# Editing a nanobody against a DUF4926 domain-containing protein

The target is a DUF4926 domain-containing protein from Pseudomonadota.

Target sequence: MKLLDVVALLEPIPKQHLLRGQVGTVVEELDPGYVEVEFLVGDDYITLAVAADRLMPLHYTPNKSIRAA

Starting nanobody, numbered sequentially rather than by an antibody scheme: QVQLQESGGGLVQPGGSLRLSCAASGFTLSKYTMYWVRQAPEKGLEWVSTIGRTGKTTYYADSVKGRFTVSRDNAKNTLYLQMNSLKPEDAAQYYCAKPFYAYGRLEFAYRGQGTQVTVSS

Predicted complex (target, then binder):
């Protein structure tokens, strides 16, 4: 799991108003197995250090080379 | 090296007010959501408040809503907790902390030594 990966929470964190499936962006690589994730909540960002095994990497971005020309 | 230092605790009468501060060094607070947590004797850590990166989003435990106000001054690398209408139940060691989520739990991996709040009549 790398910087700028798009990820989803595997379970909710209700005290932070974060839902299962909440989408965020990896903004920092921490100690092995951990990342800092940024979630947009309203007009602010909720950031959280999360164990990588509690996140699902999302590969929803289309292939960039399809429309490069 | 990350260091967090809480201050501003003390002895106050019920209904009184205190303003806690958390100064950070080696750690840029403006990058992170931060928490205030507290621990009373023989109890676990209790989440008190959350503040988003910019300070616009704030969350509070039900037990402190309407009485406590969290804020941040990112230019001074400092967090604050204004505590009004203090109750005996608020007596605890207070910590600022960077949140950490693992294994179905919200953990508080980085926190300072804390500052003691005592409420007595």
């Amino acid at each position: 799991m790398k910087l700028l990966d798009v990820v989803a929470l595997l379970e909710p964190i209700p005290k932070q108003h974060l839902l299962r499936g909440q989408v965020g962006t990896v903004v920092e690589e921490l100690d092995p197995g951990y990342v800092e994730v940024e979630f947009l909540v309203g007009d602010d960002y909720i950031t959280l250090a999360v164990a990588a095994d509690r996140l699902m990497p999302l590969h929803y971005t289309p292939n960039k080379s399809i429309r490069a020309a | 090296q990350v260091q967090l230092q809480e201050s501003g605790g003390g002895l106050v009468q019920p209904g009184g007010s205190l303003r806690l501060s958390c100064a950070a060094s080696g750690f840029t607070l403006s990058k992170y959501t931060m928490y205030w947590v507290r621990q009373a004797p023989e109890k676990g850590l209790e989440w008190v408040s959350t503040i988003g990166r910019t300070g616009k989003t704030t969350y509070y435990a039900d037990s402190v809503k309407g009485r406590f106000t969290v804020s941040r001054d990112n230019a001074k690398n400092t967090l604050y907790l204004q505590m009004n209408s203090l109750k005996p139940e608020d007596a605890a060691q207070y910590y600022c902390a960077k949140p950490f989520y693992a294994y179905g739990r919200l953990e508080f991996a980085y926190r300072g030594q804390g500052t003691q709040v005592t409420v007595s009549s």

All structures and binding effects here come from computation, not experiment.

## 1. Methionine at 33, glutamine at 50

The first design puts methionine in place of Thr33 in the nanobody's CDR1 and glutamine in place of Thr50 in CDR2. Thr33 lies against target Ile46 and Thr47 and hydrogen-bonds to that strand's backbone at Tyr45 and Thr47, while Thr50 bonds to target Gln16. Predicted affinity falls, so the starting sequence remains the working design. The variant cannot be placed reliably on the target. Longer side chains may not fit these close polar contacts, though either edit could be responsible.

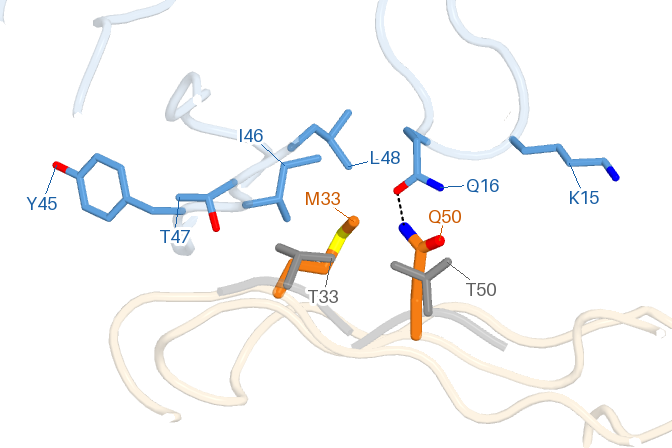
Methionine in place of Thr33 and glutamine in place of Thr50, with old side chains gray, new ones orange, and target residues including Gln16 and Thr47 blue. These views use one predicted model apiece and draw its polar contacts as dashes; the discussion ignores those that don't recur across predictions.

## 2. Leucine at 104

In CDR3, leucine goes in place of Gly104, whose backbone hydrogen-bonds to target Glu11. Predicted affinity is about the same, and glycine stays. The variant's binding geometry is uncertain, so we cannot tell whether the bond survives.

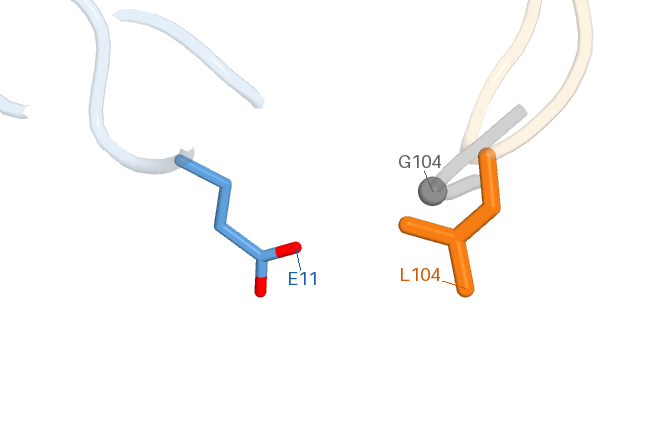
Leucine in place of Gly104, beside target Glu11.

## 3. Tyrosine at 50

This design has tyrosine in place of Thr50, which touches and hydrogen-bonds to target Gln16. It is expected to be a weaker binder. No dependable model of the complex emerges, but a space suited to a short polar residue would fit both this result and the earlier one involving glutamine.

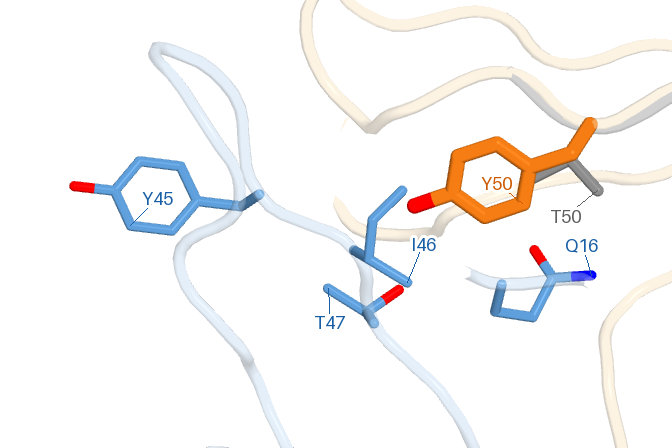
Tyrosine in place of Thr50, overlaid on the working design's pose near target Gln16 and Ile46.

## 4. Histidine at 55

Histidine goes in place of Gly55, part of a CDR2 loop that surrounds target Asp44 with backbone hydrogen bonds. Predicted affinity falls, and the new contacts are uncertain. Glycine allows backbone angles that other residues disfavor, and the loop may need them to turn around the aspartate.

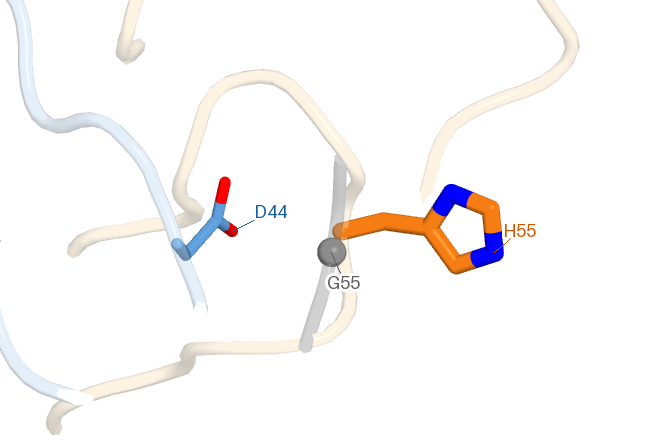
Histidine in place of Gly55, next to target Asp44.

## 5. Glutamate at 33, isoleucine at 99

Glutamate in place of Thr33 comes with isoleucine in place of Pro99. The threonine holds the target strand from Tyr45 to Thr47, and the CDR3 proline rests on target Leu48. The pair is expected to make a weaker binder, and its position on the target is unresolved. A carboxylate near backbone carbonyls could be costly, as could extra bulk at 99, but the effects cannot be separated.

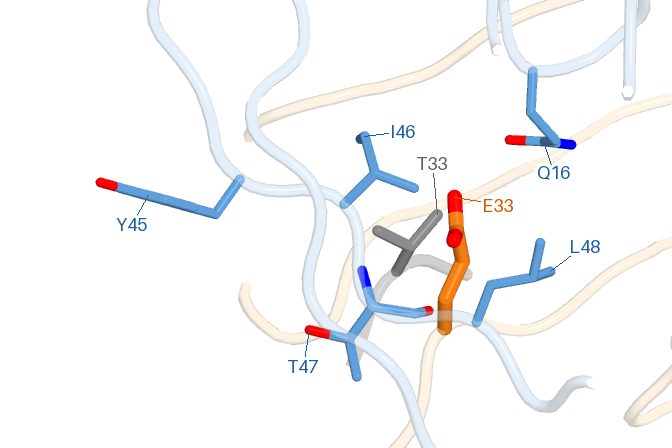
Glutamate in place of Thr33, with target Gln16 and Tyr45 through Leu48.

## 6. Histidine at 53, tryptophan at 59

CDR2 receives histidine in place of Arg53 and tryptophan in place of Tyr59. Arg53 forms a salt bridge with target Glu38, lies against Tyr45 and Thr47, and bonds through its backbone to Asp44 and Tyr45. The nanobody's Tyr59 covers target Gln16, His17 and Ile46. Predicted affinity falls. Losing the salt bridge is a plausible cause, although with paired edits and no trustworthy structure that remains a guess.

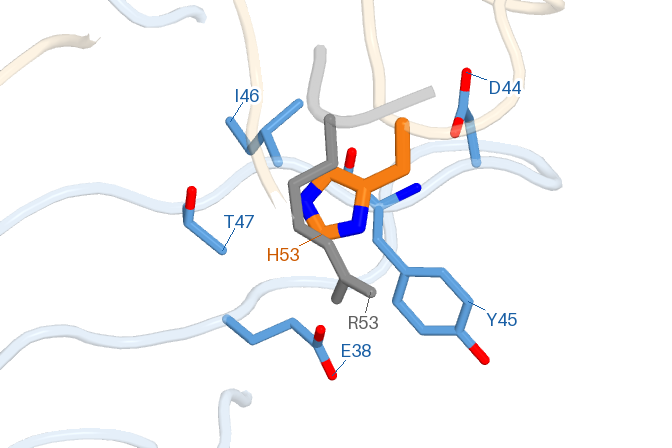
Histidine in place of Arg53, near target Glu38, Asp44 and Tyr45.

## 7. Asparagine at 59

Here the only edit is asparagine in place of Tyr59, the ring lying across target Gln16, His17 and Ile46. The result is expected to be a weaker binder. Its placement is unclear, but asparagine is probably too small and polar to cover the same patch.

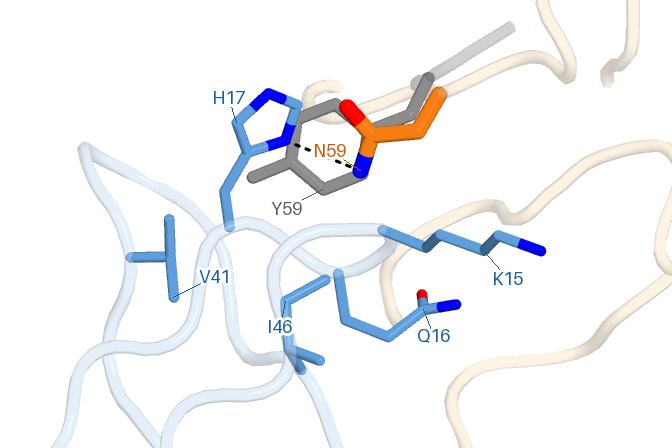
Asparagine in place of Tyr59, facing target Gln16, His17 and Ile46.

## 8. Valine at 98

At the base of CDR3, valine goes in place of Lys98, which makes a salt bridge with target Glu36. Predicted affinity hardly moves, and lysine is retained. Valine finds no lasting partner, and the nanobody's Leu106 leaves target Leu48. Meanwhile its Ala102 meets target Tyr34, and its Tyr103 touches target Ala51 and bonds to Asp53. Either the salt bridge is worth little or these gains offset it.

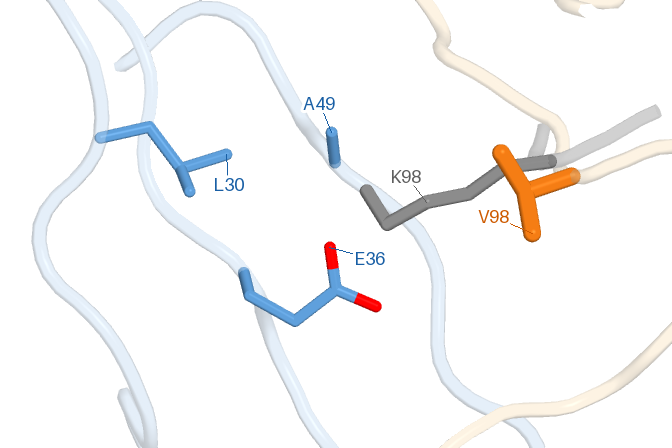
Valine in place of Lys98, with target Leu30, Glu36 and Ala49.

## 9. Isoleucine at 57

Isoleucine goes in place of Thr57, a CDR2 residue that touches target Asp44 and bonds to it through the backbone. Predicted affinity rises, and this becomes the working design. Isoleucine makes the same contacts, so they do not explain the gain. It keeps threonine's branching while adding nonpolar surface, which might steady the loop or shield its hydrogen bonds.

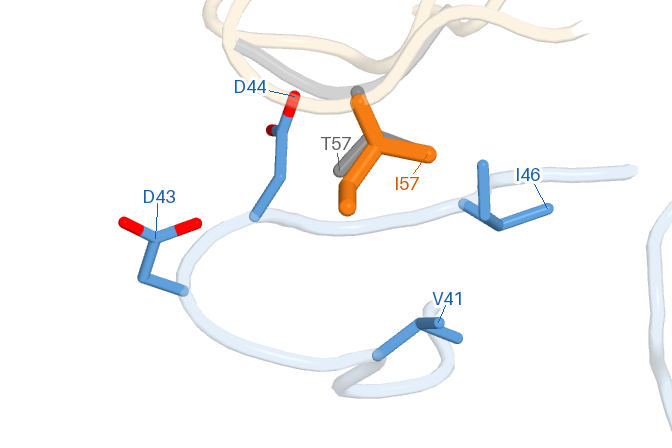
Isoleucine in place of Thr57, among target Val41, Asp43, Asp44 and Ile46.

## 10. Valine at 106

With Ile57 carried forward, valine goes in place of Leu106, which now leans from CDR3 onto target Lys15 and Gln16. This design is expected to be a weaker binder. Valine only grazes target Ile13, suggesting that it is too short to sit properly against this target loop.

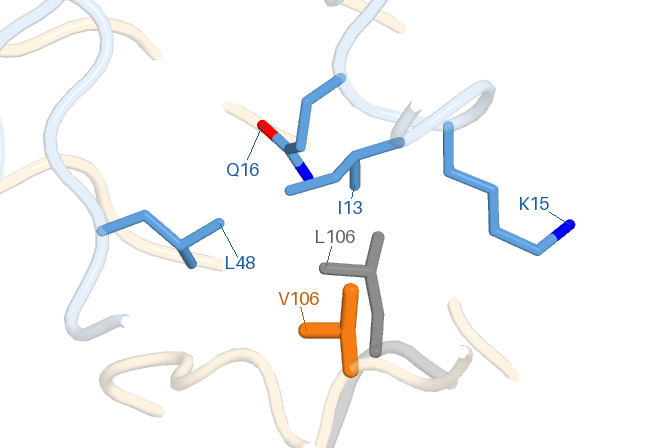
Valine in place of Leu106, near target Ile13, Lys15 and Gln16.

## 11. Threonine at 101

The edit is threonine in place of Tyr101 in CDR3. The tyrosine lies against target Glu11, Ile13 and Leu48, hydrogen-bonds to Glu11, and pairs its backbone with that of Ala49. Predicted affinity falls. The complex is too uncertain to inspect, but threonine offers a hydroxyl without a ring, so the missing aromatic surface is the likely cost.

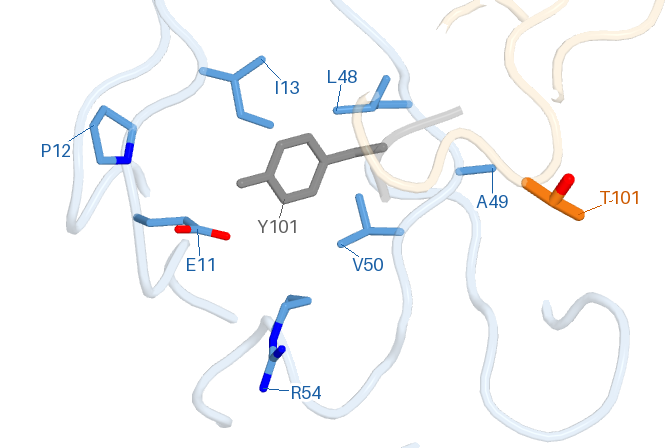
Threonine in place of Tyr101, superimposed on the working design's pose by target Glu11, Ile13 and Leu48.

## 12. Phenylalanine at 29, alanine at 100

This design combines phenylalanine in place of Leu29 with alanine in place of Phe100. Leu29 in CDR1 has no persistent target contact, whereas Phe100 in CDR3 sits on target Tyr34 and Ala49. Predicted affinity falls sharply, and no clear binding mode remains. Removing the ring at 100 is the obvious suspect, though a larger residue at 29 could also distort CDR1.

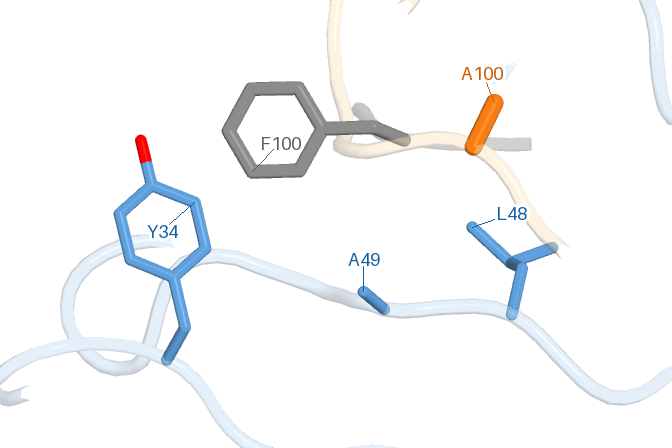
Alanine in place of Phe100, opposite target Tyr34, Leu48 and Ala49.

## 13. Tyrosine at 33, isoleucine at 35

CDR1 takes tyrosine in place of Thr33 and isoleucine in place of Tyr35. Thr33 bonds to the backbone of target Tyr45 and Thr47, and Tyr35 touches and bonds to target Gln16. The design is expected to be a much weaker binder, and it does not dock convincingly. A ring at 33 may crowd the strand, and isoleucine's side chain cannot hydrogen-bond; either or both could matter.

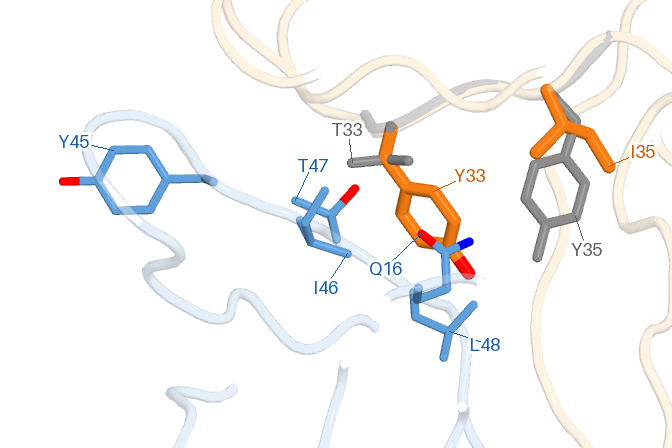
Tyrosine in place of Thr33 and isoleucine in place of Tyr35, laid onto the working design's pose with target Gln16 and Tyr45 through Leu48.

## 14. Valine at 52, leucine at 53

Valine in place of Gly52 accompanies leucine in place of Arg53 in CDR2. The glycine skims target Asp44, Tyr45 and Ile46, while the arginine pairs with target Glu38 and engages Asp44 and Tyr45. There is a large fall in predicted affinity, with no reliable geometry to examine. Leucine cannot form the salt bridge, and valine may push the loop off the strand, but neither edit is tested alone.

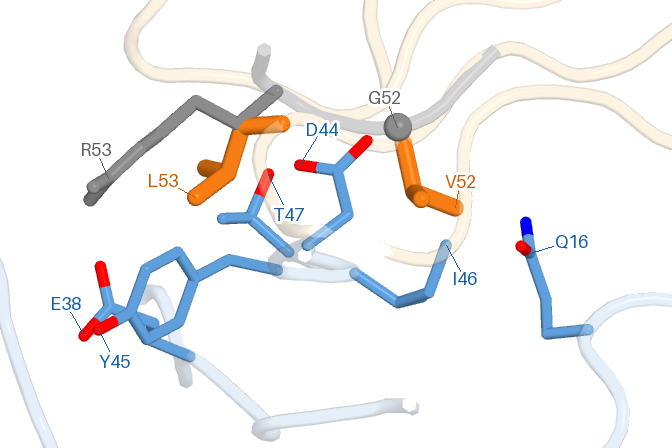
Valine in place of Gly52 and leucine in place of Arg53, overlaid on the working design's pose near target Glu38, Asp44 and Tyr45.

## 15. Arginine at 31, alanine at 99

Arginine goes in place of Lys31 in CDR1, and alanine in place of Pro99 in CDR3. Lys31 only brushes target Thr47, and Pro99 now makes glancing contact with target Gln16, Thr47, Leu48 and Ala49. Predicted affinity rises sharply, and both edits join Ile57 in the working design.

Arg31 remains marginal, but Ala99 forms a backbone hydrogen bond with the backbone of target Ala49. The nanobody's Tyr35 switches from target Gln16 to a bond with the Thr47 backbone, its Tyr59 gains contact with target Ile46 and its Ala102 with target Tyr34, and its Tyr101 leaves target Leu48. Proline has no amide hydrogen and restricts the chain, so alanine plausibly lets CDR3 pair more fully with the target strand. A contribution from Arg31 cannot be excluded.

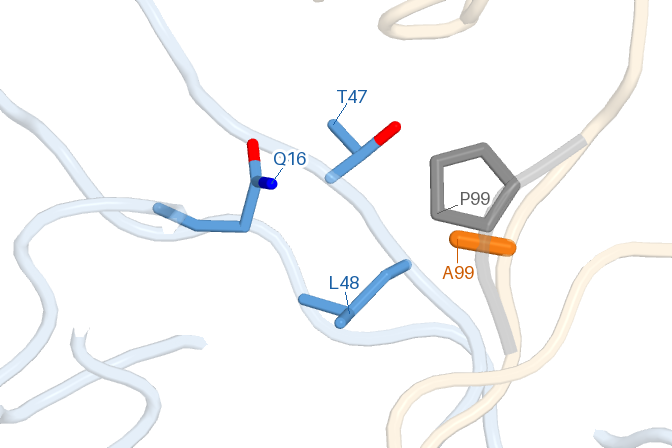
Alanine in place of Pro99, beside target Gln16, Thr47 and Leu48.

## 16. Tryptophan at 106

Next comes tryptophan in place of Leu106, which at this stage rests on target Gln16. The design is expected to be a weaker binder. Yet tryptophan reaches target Ile13, Gln16 and Leu48, the nanobody's Lys56 gains a salt bridge to target Asp43, and its Tyr101 gains contact with target Leu48 and a bond to the Pro12 backbone. These contacts do not explain the loss; perhaps accommodating the large ring strains the loop.

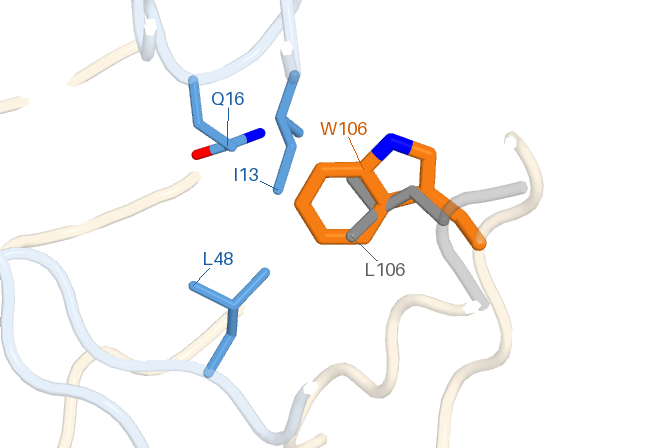
Tryptophan in place of Leu106, with target Ile13, Gln16 and Leu48.

## 17. Glycine at 99, arginine at 103

CDR3 receives glycine in place of Ala99 and arginine in place of Tyr103. Ala99 pairs with the backbone of target Ala49, while Tyr103 bonds to target Asp53 and lies against it and Arg54. Predicted affinity falls.

Glycine keeps the backbone bond, but arginine finds no stable partner. Among other shifts, the bonds from nanobody Tyr35 to target Thr47 and from nanobody Gly104 to target Glu11 disappear. Glycine may loosen the loop, and target Arg54 may repel the new arginine, in unknown proportions.

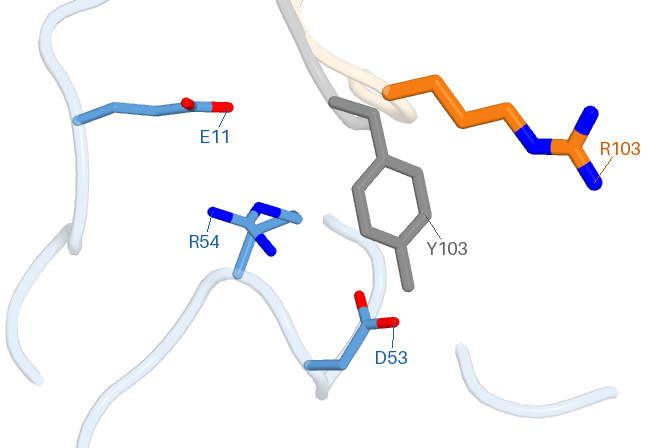
Arginine in place of Tyr103, near target Glu11, Asp53 and Arg54.

## 18. Phenylalanine at 101

Phenylalanine goes in place of Tyr101, which hydrogen-bonds to target Glu11, lies against Glu11 and Ile13, and pairs with the backbone of Ala49 and Ala51. This is expected to be a stronger binder and becomes the working design.

The Glu11 bond goes, while the ring contacts and backbone pairing persist. The nanobody's Tyr35 also settles against target Gln16, and its Ala99 against target Leu48. Taken with the threonine result, this suggests that the ring is what matters, and that the hydroxyl's bond may not repay the cost of removing it from water.

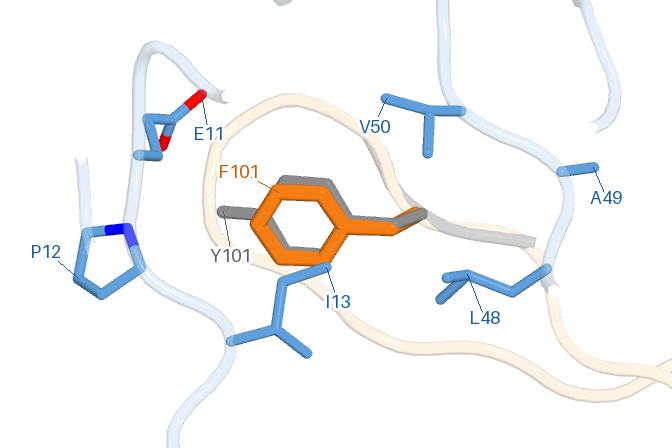
Phenylalanine in place of Tyr101, among target Glu11, Ile13, Leu48 and Ala49.

## 19. Phenylalanine at 99

This design puts phenylalanine in place of Ala99, which touches target Leu48 and pairs with the backbone of Ala49. Predicted affinity falls steeply, so alanine stays. Phenylalanine merely grazes those residues, the backbone bond is gone, and the nanobody's Leu106 loses target Gln16. The ring is probably too bulky to let the backbones meet.

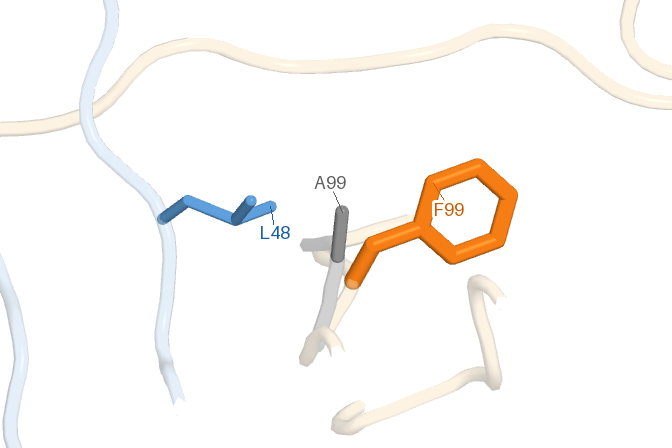
Phenylalanine in place of Ala99, next to target Leu48.

## What this target wants from a binder

Design 18 is the best overall, with arginine in place of Lys31, isoleucine in place of Thr57, alanine in place of Pro99 and phenylalanine in place of Tyr101. It is expected to be a much stronger binder than the start, and its interface is modelled with confidence.

Final sequence: QVQLQESGGGLVQPGGSLRLSCAASGFTLSRYTMYWVRQAPEKGLEWVSTIGRTGKITYYADSVKGRFTVSRDNAKNTLYLQMNSLKPEDAAQYYCAKAFFAYGRLEFAYRGQGTQVTVSS

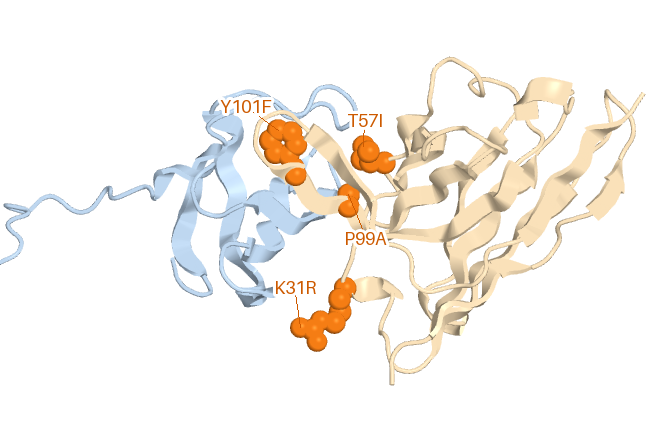
The final complex, with the target pale blue, the nanobody pale orange and side chains that differ from the start as orange spheres.

The predictions favor a binder that follows the target's strand from Asp44 to Ala51 closely, making hydrogen bonds along its backbone. In CDR3, that calls for a small residue with a free amide at 99, with alanine the best of those tried. Aromatic rings are favored at 100 against target Tyr34, at 101 against target Glu11 and Ile13, and at 103 beside target Asp53 and Arg54, although the evidence for 100 and 103 comes from paired edits. Phenylalanine is preferred to tyrosine at 101, and leucine at 106 to both valine and tryptophan.

In the other loops, the predictions favor keeping Thr33 against the target strand, and Tyr35, Thr50 and Tyr59 around target Gln16. CDR2 does best wrapped around target Asp44 with its glycines intact, isoleucine at 57, and Arg53 reaching target Glu38. Here too, binder positions 33, 35, 52 and 53 change only in pairs, so their individual importance is inferred.

The models argue against bulk where the backbones approach, especially at binder position 99, and against stripping rings from 59 or 101. They also discourage judging a design by added contacts alone: the Lys98 salt bridge can go with little predicted effect, and the extra contacts of tryptophan at 106 come with lower predicted affinity.